Scientist: What is the target?

Colleague: LolB, an outer-membrane lipoprotein from Pseudomonadota. The site is a largely hydrophobic surface formed by its strands, helices and loops. Every structure and binding outcome here is computed rather than measured.

Scientist: The target sequence is MSVRVESDRAETPPQAFAAGFELTGNAQTGELTLYTPLGTTAAALSWSAQTALMRTNGDVRSFASLDALIEQAVGTEIPVAALFAWLAGDDMRAAGWSADLSQRADGRLTARRTEPPPITELRLVLEK

The starting binder, a 63-residue minibinder, is SFEEAAELFIRLLIAVAIALLRRSSKGGNVHFRFRDEREFESEEDRRRFEEAFRRAAERLARQ

Could F9W+A57L cost the binder some of its grip?

Colleague: No, the predicted grip stays about as before, so the parent, our best design so far, stands. In the binder's first helix, W9 keeps phenylalanine's contacts, reaches LolB's M1 and hydrogen-bonds to its F17 backbone. In the second helix, L57 adds LolB's A43. The extra bulk fits without evident benefit.

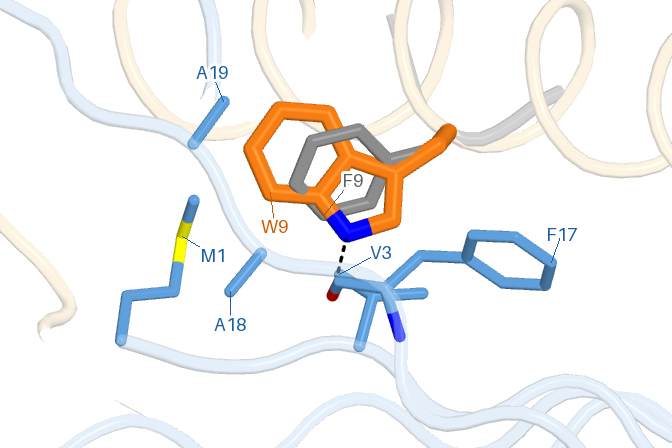
F9W beside target M1, V3, F17, A18 and A19, with the old side chain gray, the new one orange and target residues blue. Dashes in these pictures mark polar contacts in a single prediction; the text follows the consensus of the predictions, so the two can differ.

Scientist: F34A: keep or toss, binding-wise?

Colleague: Keep; predicted binding improves, making this the parent. This strand residue still touches LolB's F21 and pairs with its backbone, so the ring seems dispensable. Removing it may let the binder settle differently, since its R11 now hydrogen-bonds to the backbone of LolB's Q72 and A73.

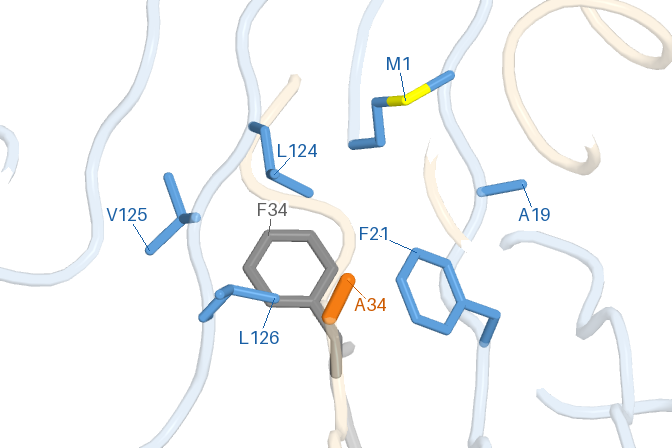
F34A near target M1, A19, F21 and L124 to L126.

Scientist: Would you keep the A19P+L60A mutant or drop it?

Colleague: Drop it; predicted binding suffers badly, and no reliable complex emerges. The parent's A19 rests against LolB's L83 and F84, while its L60 only grazes the target. Proline probably disrupts the first helix, though its effect isn't isolated.

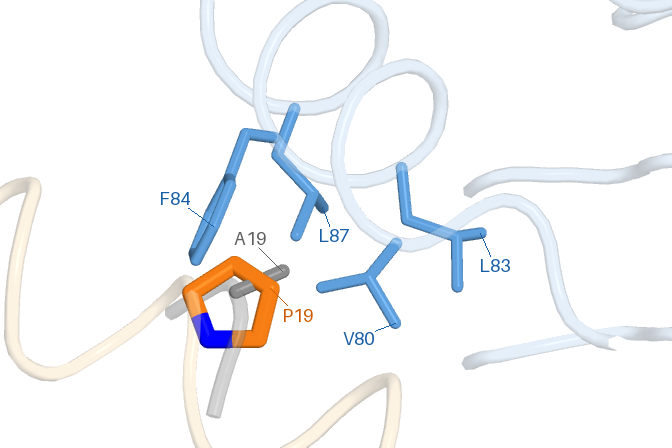
A19P near target V80, L83, F84 and L87.

Scientist: Could R22L+R23Q loosen the grip?

Colleague: No, the modelled grip tightens, and this becomes the parent. Late in the first helix, L22 keeps arginine's contact with LolB's F84, a natural partner for leucine. Q23 hydrogen-bonds to that residue's backbone and removes a positive charge near LolB's R104. The binder's L60 also settles against the target's M54 and A73.

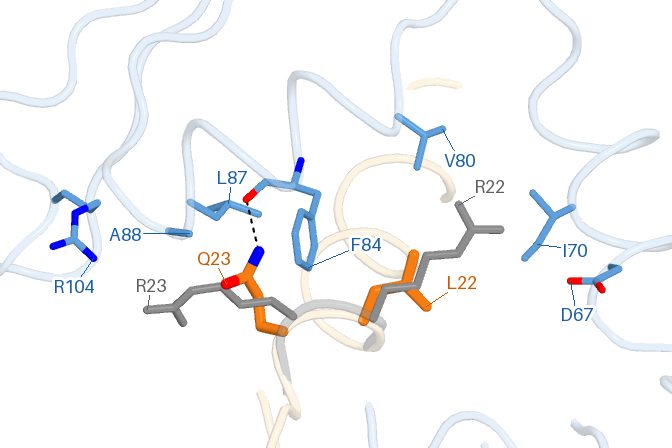
R22L+R23Q near target D67, F84, L87, A88 and R104.

Scientist: L60G: keep or toss?

Colleague: Toss; predicted binding worsens sharply. Glycine gives up leucine's contacts with LolB's M54 and A73, and the binder's R11 loses its hydrogen bonds. Lost hydrophobic packing and a floppier second helix are both plausible causes.

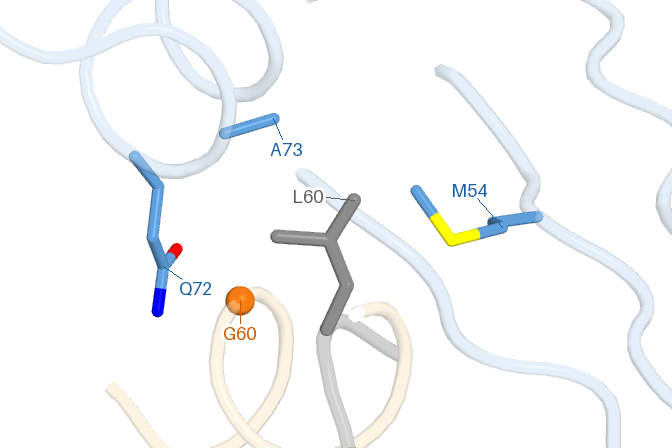
L60G near target M54, Q72 and A73.

Scientist: Would you keep E58D or drop it?

Colleague: Either way; predicted binding hardly shifts, so the parent stays. In the second helix, glutamate only brushes LolB's T56 and N57. Aspartate hydrogen-bonds to T56 but sits near the target's negative D59, and those effects may cancel.

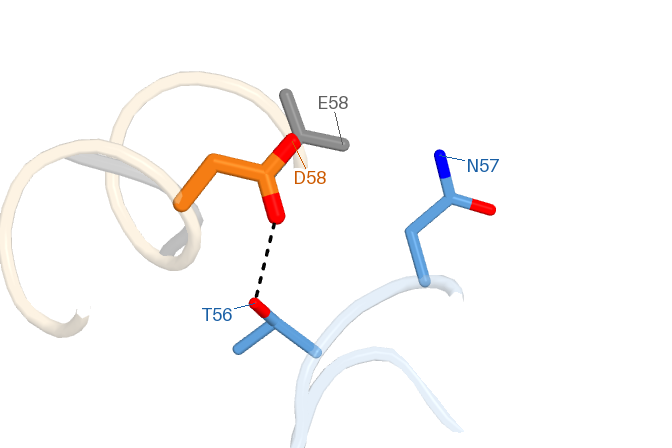
E58D near target T56 and N57.

Scientist: Could F49E+F53Y weaken the binder's hold?

Colleague: No, the expected hold is about the same, and we retain the parent. Both are in the second helix. E49 still touches LolB's F17 despite losing the ring. Y53 preserves phenylalanine's contacts with the target's A19, T36 and A42, and hydrogen-bonds to its Y35 backbone, for no net gain.

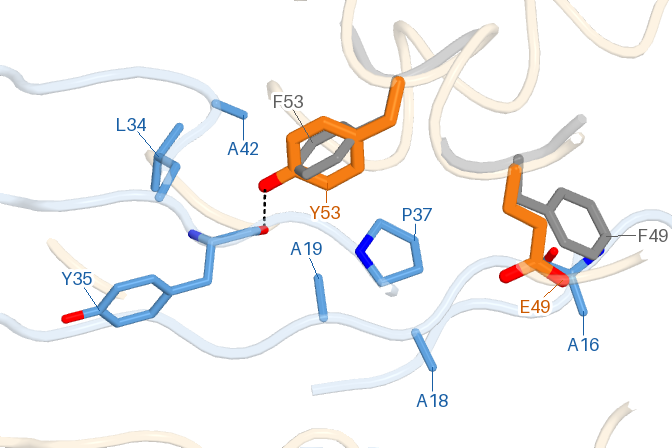
F49E+F53Y near target A16, A19, Y35, P37 and A42.

Scientist: And Q23R, keep or toss?

Colleague: Either. Predicted binding is essentially unaffected, so the parent keeps glutamine. Arginine again approaches LolB's R104 and moves the hydrogen bond from the target's F84 backbone to that of L87. Since this reversal costs little, R22L probably supplied the earlier gain.

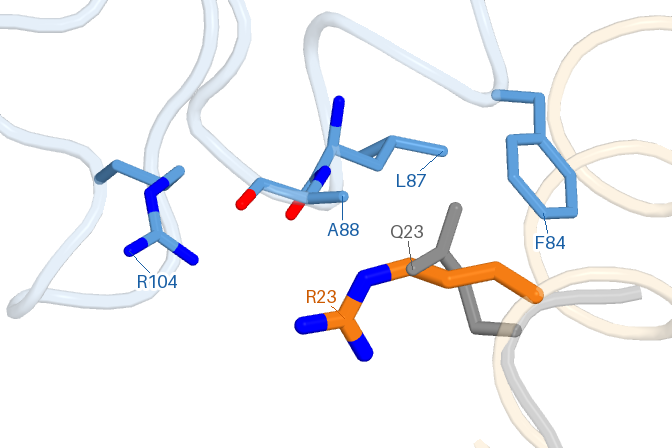
Q23R near target F84, L87, A88 and R104.

Scientist: Would you keep the E50H+E58R mutant?

Colleague: Keep it as the new parent; predicted binding improves. In the second helix, H50 retains glutamate's hydrogen bond to LolB's T36 and its contact with L38, while its ring also reaches P37 and T40. R58 barely reaches the target, but puts positive charge near LolB's D59. Either could be helping.

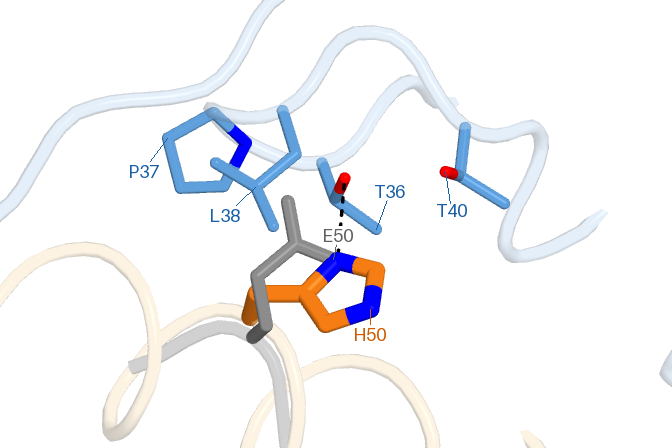
E50H near target T36, P37, L38 and T40.

Scientist: Could R11Y+A17D cost some grip?

Colleague: Yes, the predicted grip loosens drastically, leaving no trustworthy binding arrangement, so the parent stays. Both lie in the first helix. Tyrosine is unlikely to reproduce arginine's hydrogen bonds to LolB's Q72 and A73, and aspartate would put a charge where alanine nestles against the target's hydrophobic F21 and L32. Either might be enough.

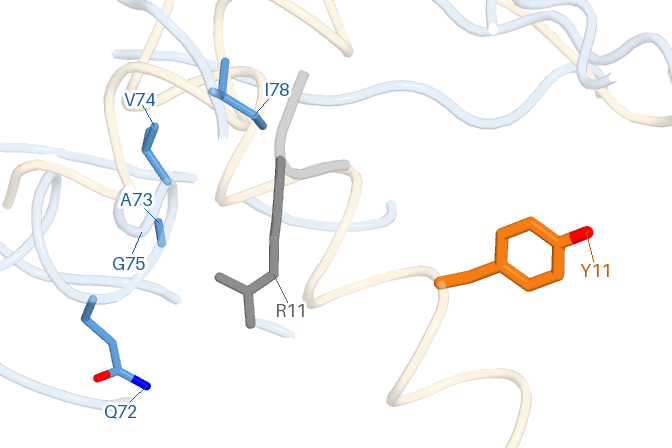
R11Y, laid onto the earlier design's pose, near target Q72 to G75 and I78.

Scientist: I10H+V30E: keep or toss?

Colleague: Toss; modelled binding is much worse. Position 10, in the first helix, only skims LolB's L34 with either side chain. In the loop before the strand, E30 keeps the backbone hydrogen bond to LolB's G25 but loses valine's hydrophobic contact with L23. The binder's R11 also loses its hydrogen bonds, so the cause is uncertain.

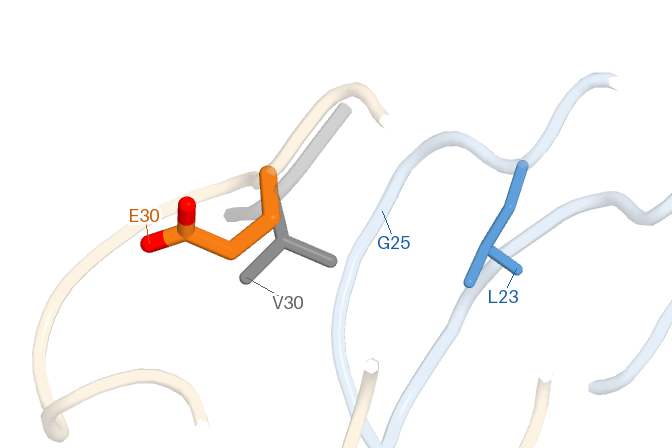
V30E near target L23 and G25.

Scientist: Would you keep or drop D36W+F53E?

Colleague: Drop it; predicted binding suffers heavily. In the loop after the strand, W36 extends aspartate's contact with LolB's A18 to A19 and P37. But E53 abandons phenylalanine's packing against the target's A19, L34 and A42. With tyrosine tolerated there earlier, I suspect the missing ring, though tryptophan's bulk could also hurt.

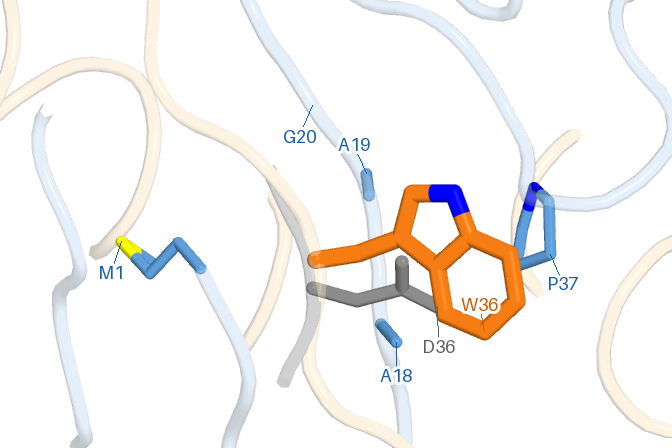
D36W near target M1, A18, A19, G20 and P37.

Scientist: Could A5E+L20N loosen the binder's hold?

Colleague: No, the computed hold stays about level, and the parent is unchanged. In the first helix, position 5 trades LolB's F17 for P118. N20 loses leucine's contact with the target's F21 and only grazes L87 and L126. The contacts don't clearly explain why that loss is tolerated.

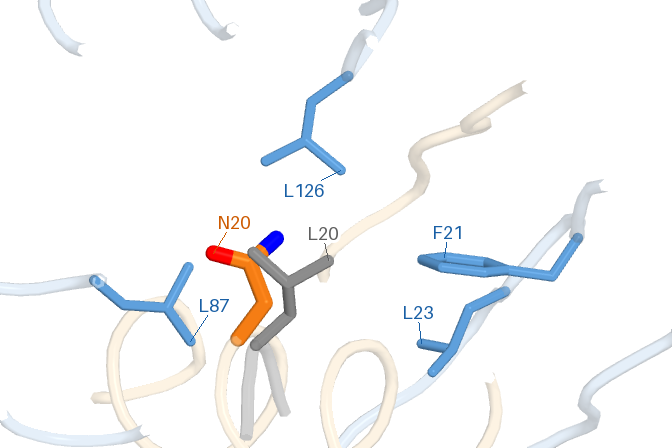
L20N near target F21, L23, L87 and L126.

Scientist: R11V+H50Y: keep or toss, for binding?

Colleague: Toss; predicted binding falls steeply. V11 touches LolB's V74 and I78, but its side chain cannot make arginine's hydrogen bonds. Y50 keeps the target's T36 and L38 as neighbours, yet loses P37, T40 and the hydrogen bond to T36. Both give up polar contacts, so the blame may be shared.

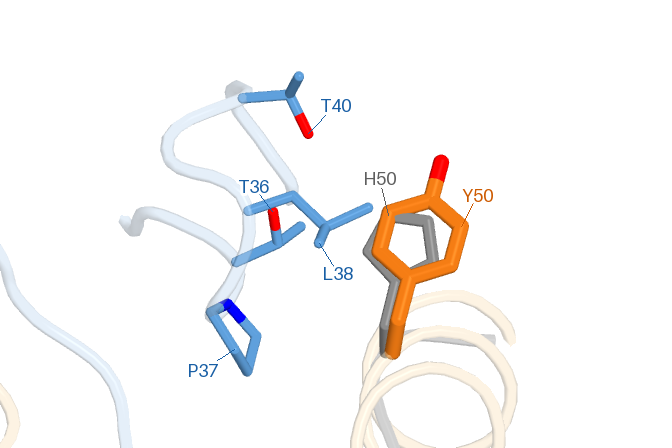
H50Y near target T36, P37, L38 and T40.

Scientist: Would you keep the F32M+R62I mutant or drop it?

Colleague: Drop it; predicted binding suffers. On the strand, M32 still pairs with the backbone of LolB's L23 but loses phenylalanine's packing against L23 and L126. At the end of the second helix, I62 forfeits arginine's salt bridge to the target's D59. The binder's R58 picks up that partner, apparently without making up the loss.

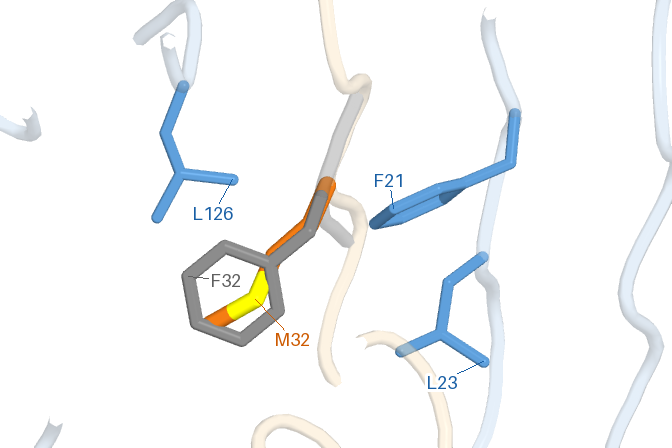
F32M near target F21, L23 and L126.

Scientist: Could Q23A+F32L cost the binder any grip?

Colleague: No, the expected grip is much as before, so we stay with the parent. A23 touches only LolB's F84 and drops glutamine's hydrogen bond. L32 loses the target's L126 but, unlike methionine, still packs against L23. That suggests L23 is the more important partner, although R62I could explain the previous decline.

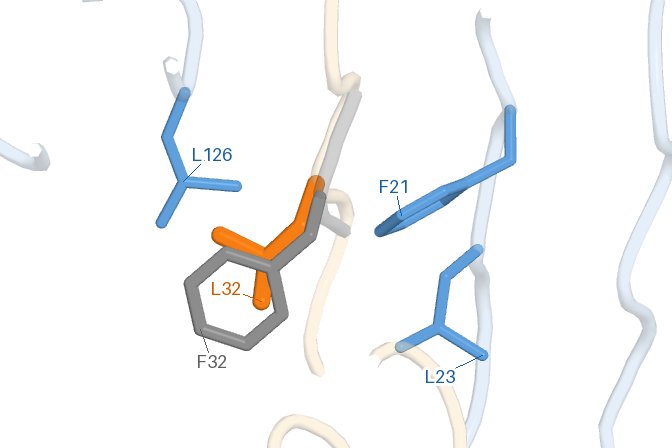
F32L near target F21, L23 and L126.

Scientist: D36A+A61V: keep or toss?

Colleague: Keep; predicted binding improves, giving a new parent. A36 reaches LolB's A18, A19 and P37, as tryptophan did, removing a charge from that nonpolar patch without adding bulk. Late in the second helix, V61 keeps alanine's contacts with the target's M54 and T56 and adds D59, V60 and R61. Both look sensible, and neither is isolated.

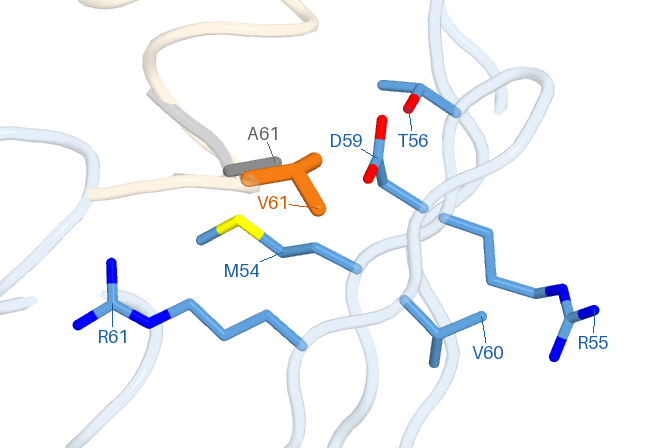
A61V near target M54, R55, T56, D59, V60 and R61.

Scientist: Would you keep A5R or drop it?

Colleague: Either way; modelled binding barely moves, so the parent stands. Arginine preserves alanine's contact with LolB's F17 and adds a hydrogen bond to Q15. With glutamate also tolerated in an earlier mutant, this position seems permissive.

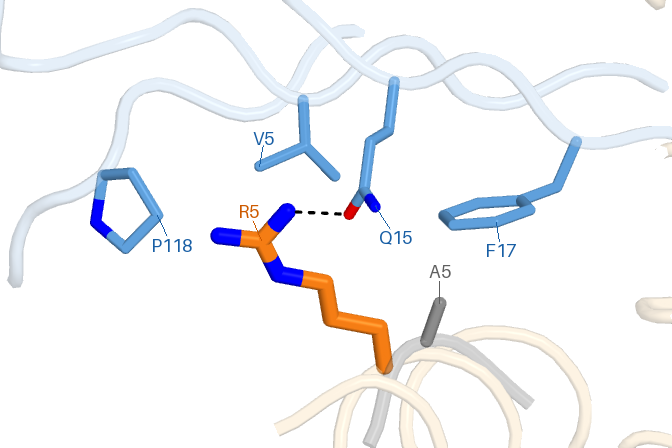
A5R near target V5, Q15, F17 and P118.

Scientist: Which design comes out best overall?

Colleague: The one carrying R22L+R23Q+F34A+D36A+E50H+E58R+A61V. Its modelled interface is confident, and its predicted binding is far better than the starting binder's.

Its sequence is SFEEAAELFIRLLIAVAIALLLQSSKGGNVHFRARAEREFESEEDRRRFHEAFRRAARRLVRQ

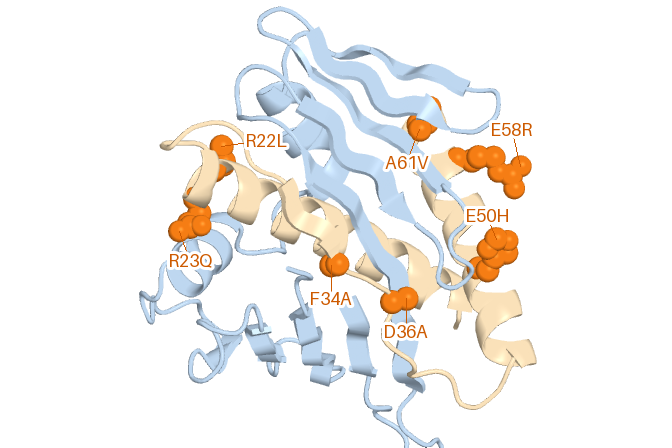
The whole final complex, with the target pale blue, the binder pale orange and side chains that differ from the start as orange spheres.

Scientist: So what does this target want from a binder?

Colleague: The predictions favor an intact first helix with a hydrophobic face. The binder's F9, L12, L13, I14, V16, I18 and L21 line that face, though most are never varied. Alanines at 17 and 19 fit against LolB's F21 and F84 respectively, and leucine suits 22. The binder's strand pairs with the target's F21 and L23, with alanine favored over phenylalanine at 34, phenylalanine or leucine at 32, and valine at 30 and alanine at 36 in the flanking loops.

In the second helix, the predictions favor histidine at 50, an aromatic ring at 53, leucine at 60 and valine at 61, with arginines at 58 and 62 near LolB's D59. Arginine at 11 is prudent, since both mutants replacing it fare poorly, although it makes no clear contact in the final model. Positions 5 and 23 look flexible.

They argue against glycine at 60 and, less certainly because the substitutions come in pairs, against proline at 19 or acidic side chains at 17, 30 and 53. An extra hydrogen bond by itself brings little predicted benefit.